# An Antibody Fv Against a Bacterial Acylphosphatase: Reading the Interface Mutation by Mutation

The target was a bacterial acylphosphatase.

Target sequence: MIAKHLILSGRVQGVGFRDWMVTRARRLALAGWVRNRADGTLEALVAGDAPAVEELLRACRRGPPLADVTDIVETFAEPPAEPGFVKRATG

Starting antibody Fv, heavy chain (HC) then light chain (LC), each numbered sequentially from its first residue: VH: EVQLVQSGRGLVRPGGSLRLSCAASGFTFDDYIMSWVRQGPGMGLEWVSTILMDGNITYYVDSVKGRFTISRDNSKDTLFLHMTSLRAEDTAVYYCAKALLEFNSLRDFDSWGQGTLVTVSS VL: DIVMTQSPSTLSASVGDRVTITCRASQSIYNWLAWYQQKPGKAPKLLMYKASTLHTGVPSRFSGSGSGTEFTLTISSLQTDDFATYYCQKTFEVPLTFGPGTKVEIK

Folding the sequences together gives this model.
């Protein structure tokens, strides 16, 4: 199992990215959360089986149709305490 | 009522093949991870295989990789296990099992089929 | 791979006894552990998940504790319906390995 903290930059807010990511992460059986950041970036914690995490990361490079992802910063993290994948309030 | 109804038992020779099925009802099949768990005579439980909701990602215990294929038909609410190159040590009761929560990262099995006996014998 | 062990392998007890079963993981699995009860000829029944969360419909005499590498299932006052084999299972991440089981028998 792996867990990654993600910061996505570019046109990533106001384009349906959080809902898109929740839908995909749930179907990959991943745990974690996603939220907007006040600085205009998107932040997520993603945890699960390595093939599923890597698939979500690959999908995030494209994102939903209106997104324009210019960078993803990945760091290893501790897995979340609770199951499921949810949106969180802007941080 | 959640129900998982498994197909009938199989008797095969070593090297043979068999396909197990598990028909689901009483829940939204497409939204749940499904798994196969087996139990040899007088033995404990052994996880065999897991398939994610879309059927695109599958996992296997090492002893069955390359020989067993898990699949699902979400239009018919049915889970399958196609077993090939069967060995004596594959003799077990095979259970299908449903994950506890929909879209679940936890793989706790809250509903189980009745079990299908597979006997691999010369 | 993470190895799951259980102790004892067999336990003799009387109705009313407090019974404790231990499950150990070779590496930390946080609280990602489930407990199952199985009676002969029957499919397993989920008792607990996330180490200590009681599954719906399971009697309150069952409780679970632990995190990391050591977990316990406790039956506070054993009933006749509780004579069975108990399995722990590593959850969340494949392989979804089961422990070898603990058989609880009538003394």
């Amino acid at each position: 199992m792996i867990a990654k903290h993600l910061i996505l930059s570019g046109r990533v807010q106001g384009v349906g990215f959080r809902d898109w990511m929740v839908t995909r992460a749930r179907r990959l059986a991943l745990a974690g959360w996603v939220r907007n950041r006040a600085d205009g970036t998107l932040e997520a914690l993603v945890a699960g089986d390595a093939p599923a995490v890597e698939e979500l990361l690959r999908a995030c490079r494209r994102g939903p149709p209106l997104a324009d992802v210019t960078d993803i910063v990945e760091t290893f993290a501790e897995p979340p305490a609770e199951p499921g994948f949810v949106k969180r309030a802007t941080g | 009522e959640v129900q998982l109804v498994q197909s009938g038992r199989g008797l095969v020779r070593p090297g043979g093949s068999l396909r197990l099925s598990c028909a689901a009802s009483g829940f939204t099949f497409d939204d749940y991870i499904m798994s196969w768990v087996r139990q040899g005579p007088g033995m404990g439980l052994e996880w065999v295989s897991t398939i994610l909701m879309d059927g695109n990602i599958t996992y296997y215990v090492d002893s069955v990789k390359g020989r067993f294929t898990i699949s699902r038909d979400n239009s018919k609410d049915t889970l399958f296990l196609h077993m090939t190159s069967l060995r004596a040590e594959d003799t077990a009761v095979y259970y299908c099992a449903k994950a506890l929560l929909e879209f679940n990262s936890l793989r706790d099995f809250d509903s189980w089929g009745q079990g299908t006996l597979v006997t691999v014998s010369s | 791979d993470i190895v799951m062990t259980q102790s004892p392998s067999t336990l003799s007890a009387s109705v009313g006894d407090r019974v404790t079963i231990t499950c150990r993981a070779s590496q930390s699995i946080y609280n990602w552990l489930a407990w199952y009860q199985q009676k002969p000829g029957k499919a397993p029944k989920l008792l607990m998940y996330k180490a200590s969360t009681l599954h719906t419909g399971v009697p309150s005499r069952f409780s679970g504790s632990g995190s990391g590498t050591e977990f316990t299932l406790t039956i506070s006052s054993l009933q006749t319906d509780d004579f069975a084999t108990y399995y722990c299972q590593k959850t969340f991440e494949v392989p979804l390995t089961f422990g070898p089981g603990t058989k609880v028998e009538i003394k």

Nobody has measured any of this binding: the structures and the outcomes are all computed predictions.

## CDR-H2 and CDR-L2

The first variant carried L to V at position 52 in HC CDR-H2 and K to D at position 50 in LC CDR-L2. It was predicted to bind far more weakly than the start, which remained the running best. HC L52 had rested on target L28, while LC K50 had formed a salt bridge with target E82 and touched P83. The variant gave no reliable modelled complex, so its new contacts could not be read. One likely factor is charge: D50 would have put a negative group near E82.

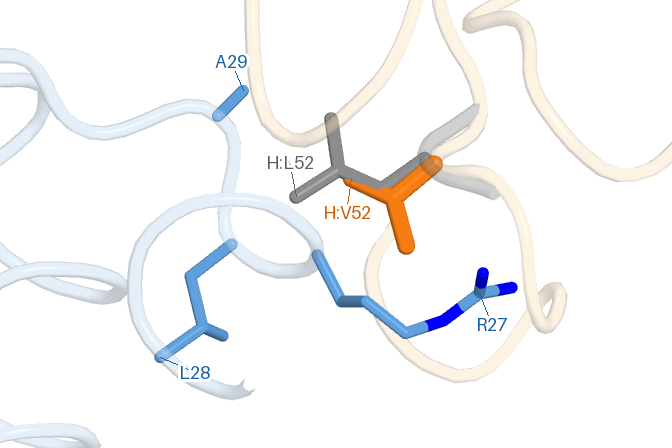
HC L52V laid onto the earlier design's pose, with target R27, L28 and A29; the old side chain is gray, the new one orange and the target blue. These views use one predicted model apiece and draw its polar contacts as dashes; the text goes by what most predictions agree on, which may be fewer bonds.

## CDR-L3 and Its Neighbours

Next came N to S at position 104 in HC CDR-H3 with F to Y at position 92 in LC CDR-L3. Predicted binding was improved, and this variant became the running best. The contacts hardly explain why. HC position 104 made only glancing contact before and after, and LC Y92 kept target M1 but lost A31, A47 and G48. Elsewhere, HC I57 gained contact with P51 and LC W32 with P83, which may have compensated.

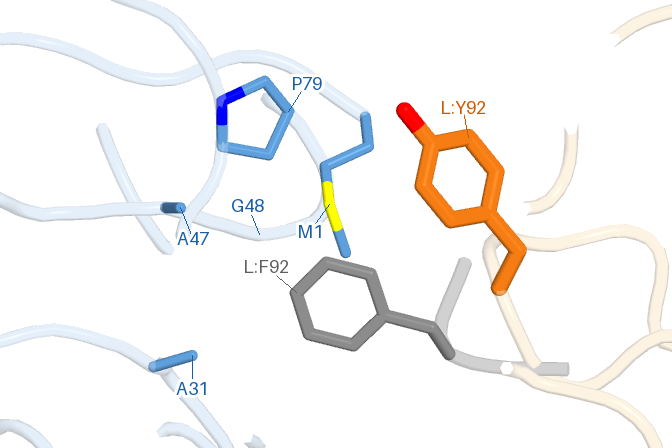
LC F92Y, with target M1, A31, A47, G48 and P79.

Three mutations followed: I to V at position 33 in HC CDR-H1, W to S at position 32 in LC CDR-L1, and E to D at position 93 in LC CDR-L3. Together they were predicted to be highly damaging, so the running best stood. HC I33 had sat against target A29, LC W32 against M1 and P83, and LC E93 had touched M1 and hydrogen-bonded to its backbone. No trustworthy pose emerged for the variant. Replacing the large aromatic W32 with a small polar serine probably cost nonpolar contact, but the three effects cannot be separated.

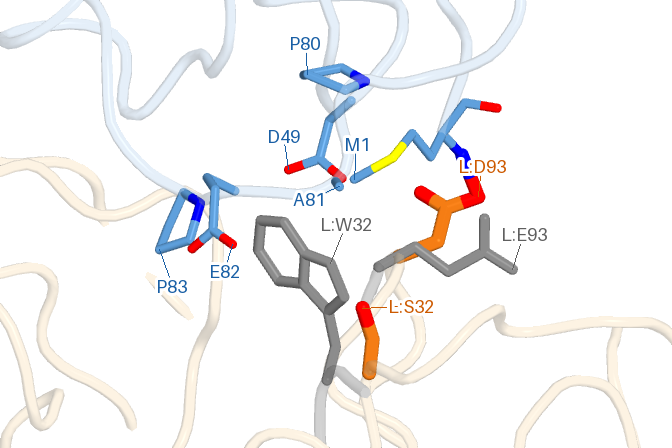
LC E93D and W32S, with target M1, D49, P80, A81, E82 and P83.

Two LC CDR-L3 mutations were then paired: Y to F at position 92 and V to T at position 94. Predicted binding was essentially unchanged, and the running best was kept. F92 regained target A31, A47 and G48 alongside M1. T94 kept the backbone hydrogen bond to D49 and added another hydrogen bond to that residue. The extra contacts brought no visible gain, and the model does not show why.

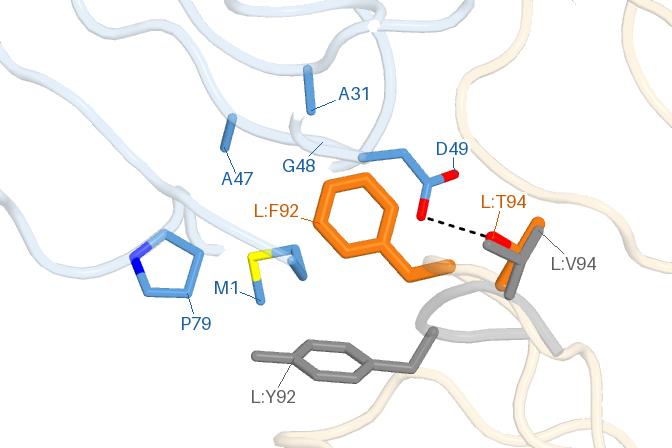
LC Y92F and V94T, with target M1, A31, A47, G48, D49 and P79.

## CDR-H3 and the CDR-H2 Edge

In HC CDR-H3, F to I at position 103 was combined with L to K at position 106. The variant ranked far worse and was not carried forward. F103 had lain across target R26 and R27, and L106 against P83. The altered complex could not be placed with confidence. A plausible reason is that K106 swapped a nonpolar side chain for a charged one beside a proline.

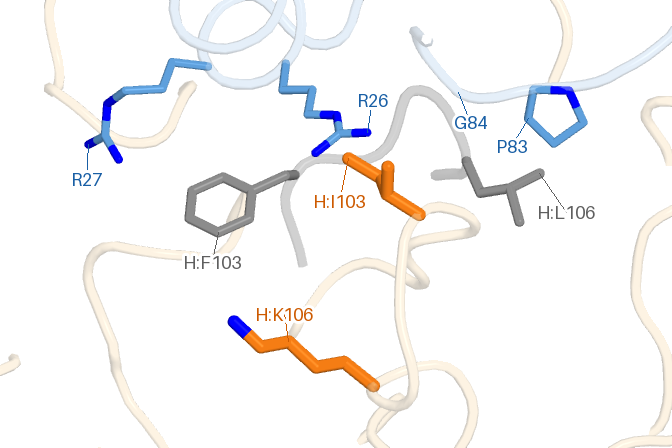
HC F103I and L106K laid onto the earlier design's pose, with target R26, R27, P83 and G84.

M to E at position 53 and I to F at position 57, both in HC CDR-H2, were joined by W to I at position 32 in LC CDR-L1. This variant was predicted to destabilize the complex severely, leaving the running best in place. M53 had covered target R27, I57 had touched P51, A52 and E55, and W32 had met M1 and P83. Again there was no dependable pose. Charge alone does not account for the result, since a glutamate near R27 might have been expected to suit it.

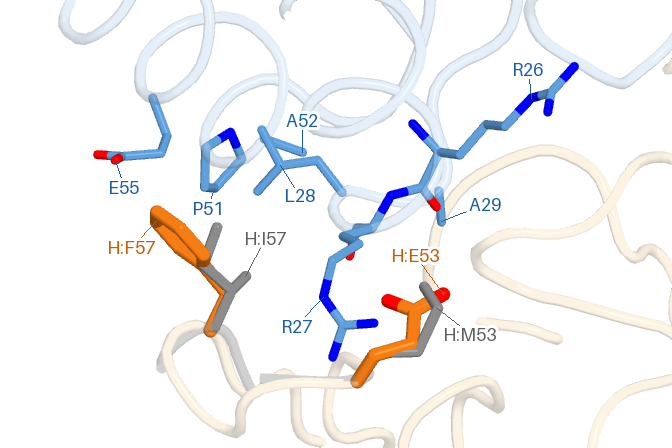
HC I57F and M53E laid onto the earlier design's pose, with target R26, R27, L28, A29, P51, A52 and E55.

## CDR-L3 Beside CDR-H2 and CDR-H3

Y to F at LC position 92 returned, this time with E to S at LC position 93. The pair was predicted to be advantageous and became the running best. F92 again reached target M1, A31, A47 and G48. S93 still touched M1 but lost E93's hydrogen bond to the M1 backbone, and LC W32 exchanged P83 for P79. Removing a negative charge from the neighbourhood of target D49 may have helped. Y92F had made no visible difference beside V94T, which points towards S93 without proving it.

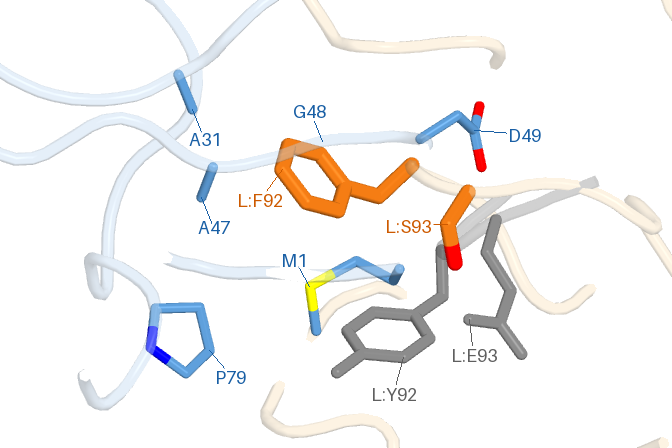
LC Y92F and E93S, with target M1, A31, A47, G48, D49 and P79.

In HC CDR-H2, L to S at position 52 was tested with D to S at position 54. Predicted binding was reduced, and the variant was dropped. L52 had rested on target L28 and D54 had formed a salt bridge with R27; neither serine held a lasting contact. Serine is small and uncharged, so it probably could replace neither the nonpolar contact nor the ionic one.

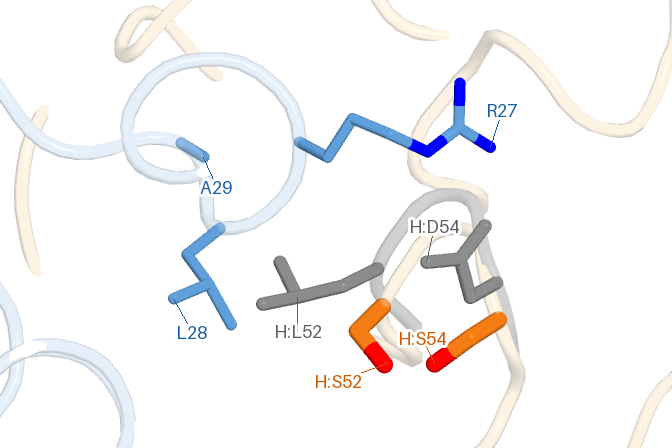
HC L52S and D54S, with target R27, L28 and A29.

S to N at position 104 and S to A at position 105, both in HC CDR-H3, were combined with S to E at LC position 93. The variant ranked worse, so the running best held. N104 made the same slight contacts as S104. A105 lost S105's hydrogen bond to the G84 backbone and had only light contact with the target. E93 recovered its hydrogen bond to the M1 backbone, yet that did not rescue the ranking. The restored negative charge near D49 is one possible reason.

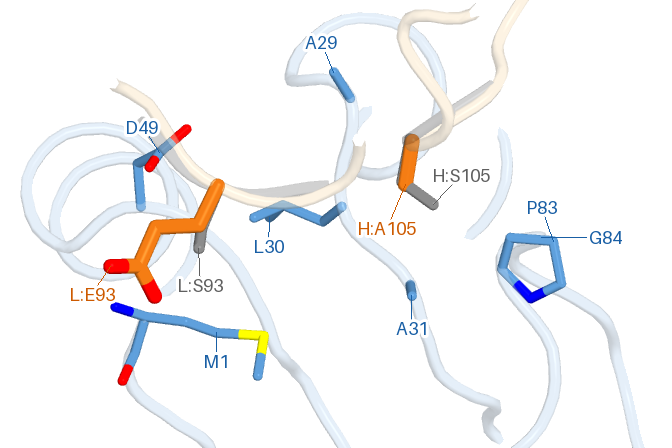
HC S105A and LC S93E, with target M1, A29, L30, A31, D49, P83 and G84.

## CDR-H1, CDR-H3 and CDR-L1

I to T at HC position 33 was joined by two CDR-H3 mutations, F to G at position 103 and S to A at position 105. This variant was predicted to bind more tightly and became the running best. That was not obvious from the contacts: T33 touched target A29 only lightly, G103 gave up most of F103's contact with R26 and R27, and LC W32 lost M1. A105 did sit against L30 and A31, with a backbone-to-backbone hydrogen bond to P83. The source of the gain remains unclear.

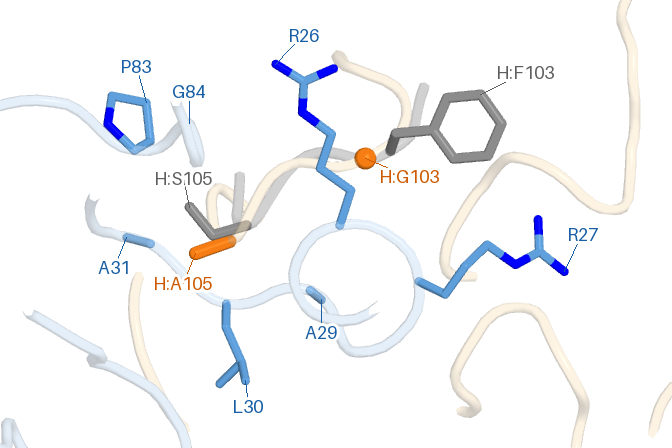
HC S105A and F103G, with target R26, R27, A29, L30, A31, P83 and G84.

G to L at HC position 103 came with Y to R at position 30 in LC CDR-L1. The complex was predicted to be stabilized, and the variant became the running best. L103 restored contact with target R26. R30 kept Y30's contact with P79 and traded a hydrogen bond to E78 for one to the P79 backbone. The larger nonpolar side chain at 103 probably contributed, though R30 may have done so too.

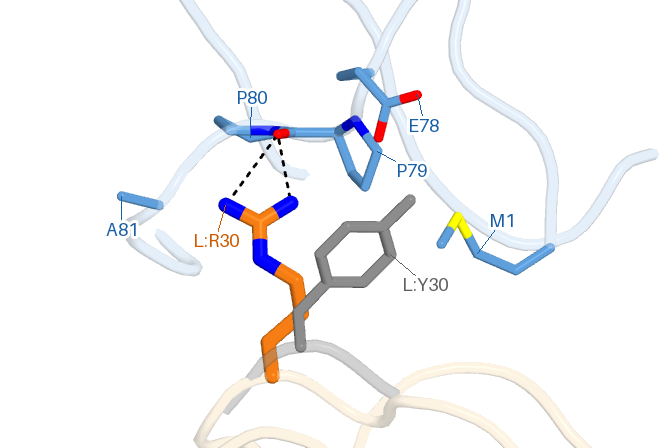
LC Y30R, with target M1, E78, P79, P80 and A81.

Next, D to S at position 31 in HC CDR-H1 was grouped with L to D at HC position 103 and R to S at LC position 30. The variant was predicted to bind more weakly and was set aside. D103 stayed against target R26 and formed a new salt bridge with R27, but S31 lost the one D31 had made there. S30 lost its contacts with P79, and HC M53 lost A29. The new ionic contact apparently did not make up for the others.

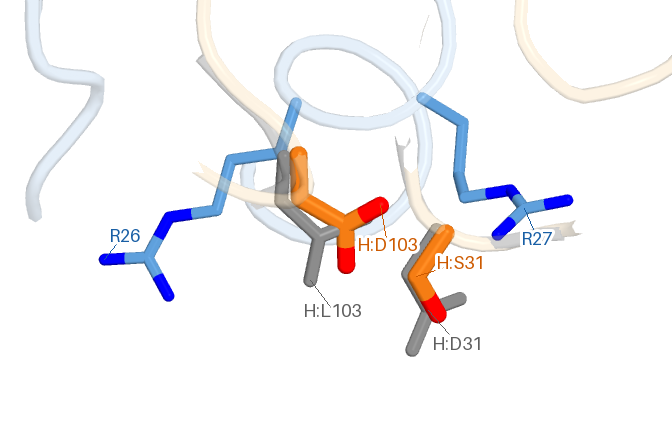
HC L103D and D31S, with target R26 and R27.

## CDR-H2 and CDR-H3 Across the Target Face

Y to V at position 59 in HC CDR-H2 was paired with L to F at HC position 106. The variant ranked worse, and the running best was retained. V59 kept target P51 but lost D49, while F106 kept P83 and added E82. LC R30 also lost its contact with P79. Losing the larger, aromatic Y59 is a reasonable explanation, but F106 cannot be excluded.

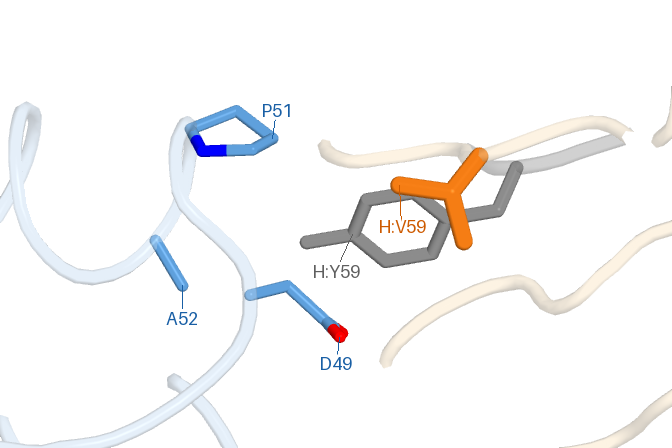
HC Y59V, with target D49, P51 and A52.

L to M at HC position 106 was then tested with N to V at position 31 in LC CDR-L1. The pair was predicted to be tolerated, with no clear change, so the running best stayed. M106 still rested on target P83, as expected of another nonpolar side chain, and LC position 31 had no lasting target contact either way. LC F92 lost A47 and G48, with no evident penalty.

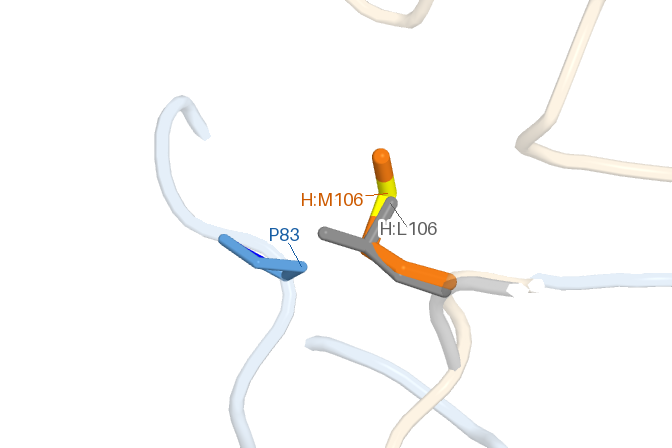
HC L106M, with target P83.

Three HC mutations came together: D to V at position 54, Y to A at position 59 and L to Y at position 103. Predicted binding was strongly reduced, and the running best was unchanged. Y103 covered both target R26 and R27. Against that, V54 lost the salt bridge with R27, A59 lost D49 and P51, and the contacts of HC D30 and D31 with R27 disappeared, as did that of A105 with L30. The loss of negative charge facing R27 probably mattered.

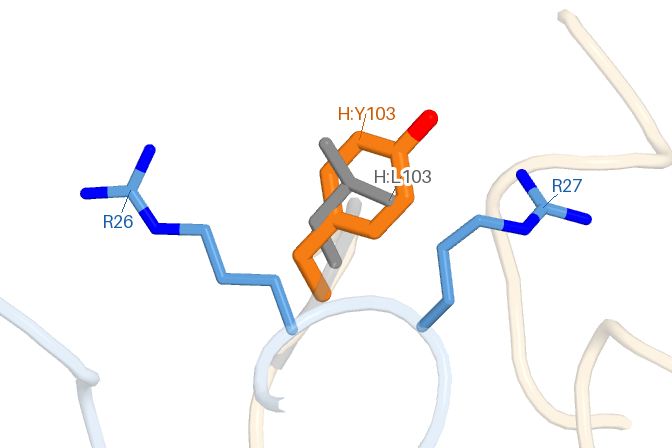
HC L103Y, with target R26 and R27.

M to Y at HC position 53 was combined with R to E at HC position 107. The variant was predicted to be severely damaging and was not adopted. M53 had covered target R27 and A29, and R107 had formed a salt bridge with D49. No credible pose was available to show what replaced them. E107 would have set like charges near each other at D49, a likely problem, while the effect of Y53 remains unresolved.

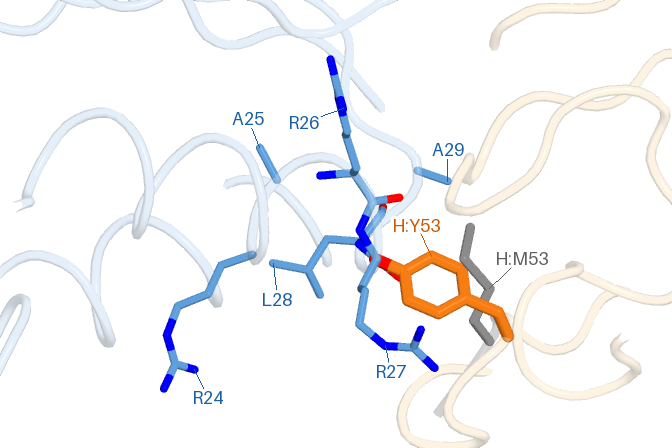
HC M53Y laid onto the earlier design's pose, with target R24, A25, R26, R27, L28 and A29.

## The Assembled Complex

The overall best was therefore the variant that introduced HC L103 and LC R30. It was predicted to bind far more tightly than the starting design.

Final design, HC then LC: VH: EVQLVQSGRGLVRPGGSLRLSCAASGFTFDDYTMSWVRQGPGMGLEWVSTILMDGNITYYVDSVKGRFTISRDNSKDTLFLHMTSLRAEDTAVYYCAKALLELSALRDFDSWGQGTLVTVSS VL: DIVMTQSPSTLSASVGDRVTITCRASQSIRNWLAWYQQKPGKAPKLLMYKASTLHTGVPSRFSGSGSGTEFTLTISSLQTDDFATYYCQKTFSVPLTFGPGTKVEIK

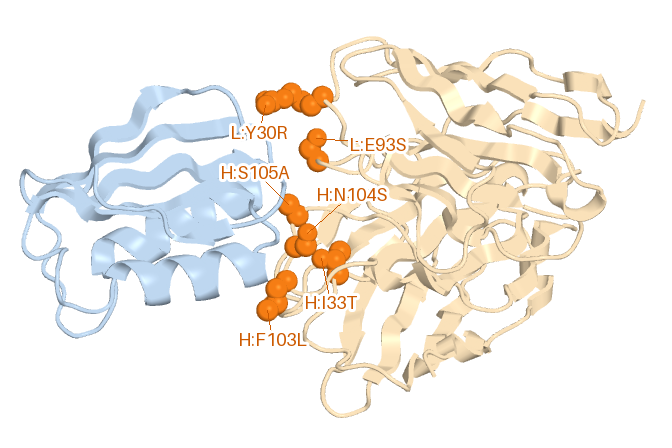
The whole final complex, with the target pale blue, the binder pale orange, and side chains that differ from the start shown as orange spheres.

## What This Target Wants from a Binder

The predictions favor negative charge facing target R27, supplied by HC D31 and D54, and a positive HC R107 facing D49. Every variant that removed one of these charges ranked worse, though always alongside other mutations. A new acid elsewhere was no sure substitute, as HC M53E and L103D showed.

Around those charges, they favor nonpolar side chains: HC L52 on L28, M53 on R27 and A29, I57 on P51 and A52, and L106 on P83. Methionine was tolerated at 106; lysine and phenylalanine appeared only in variants that ranked worse. HC Y59 spanned D49 and P51, and both smaller replacements accompanied losses. At HC 103, leucine is favored, but glycine also appeared in an improved variant, so contact there is not the whole story.

On the LC, an aromatic residue at 92 suits the patch formed by M1, A31, A47 and G48, with little to separate phenylalanine from tyrosine. W32 is best kept, and R30 suits P79. Serine at 93 looks preferable to an acid near D49. Position 94 holds D49 through its backbone, and threonine was tolerated there.

What the predictions advise against is reversing charge beside D49 or E82, and stripping the acids that face R27. Because every variant combined mutations, these remain leanings rather than isolated effects.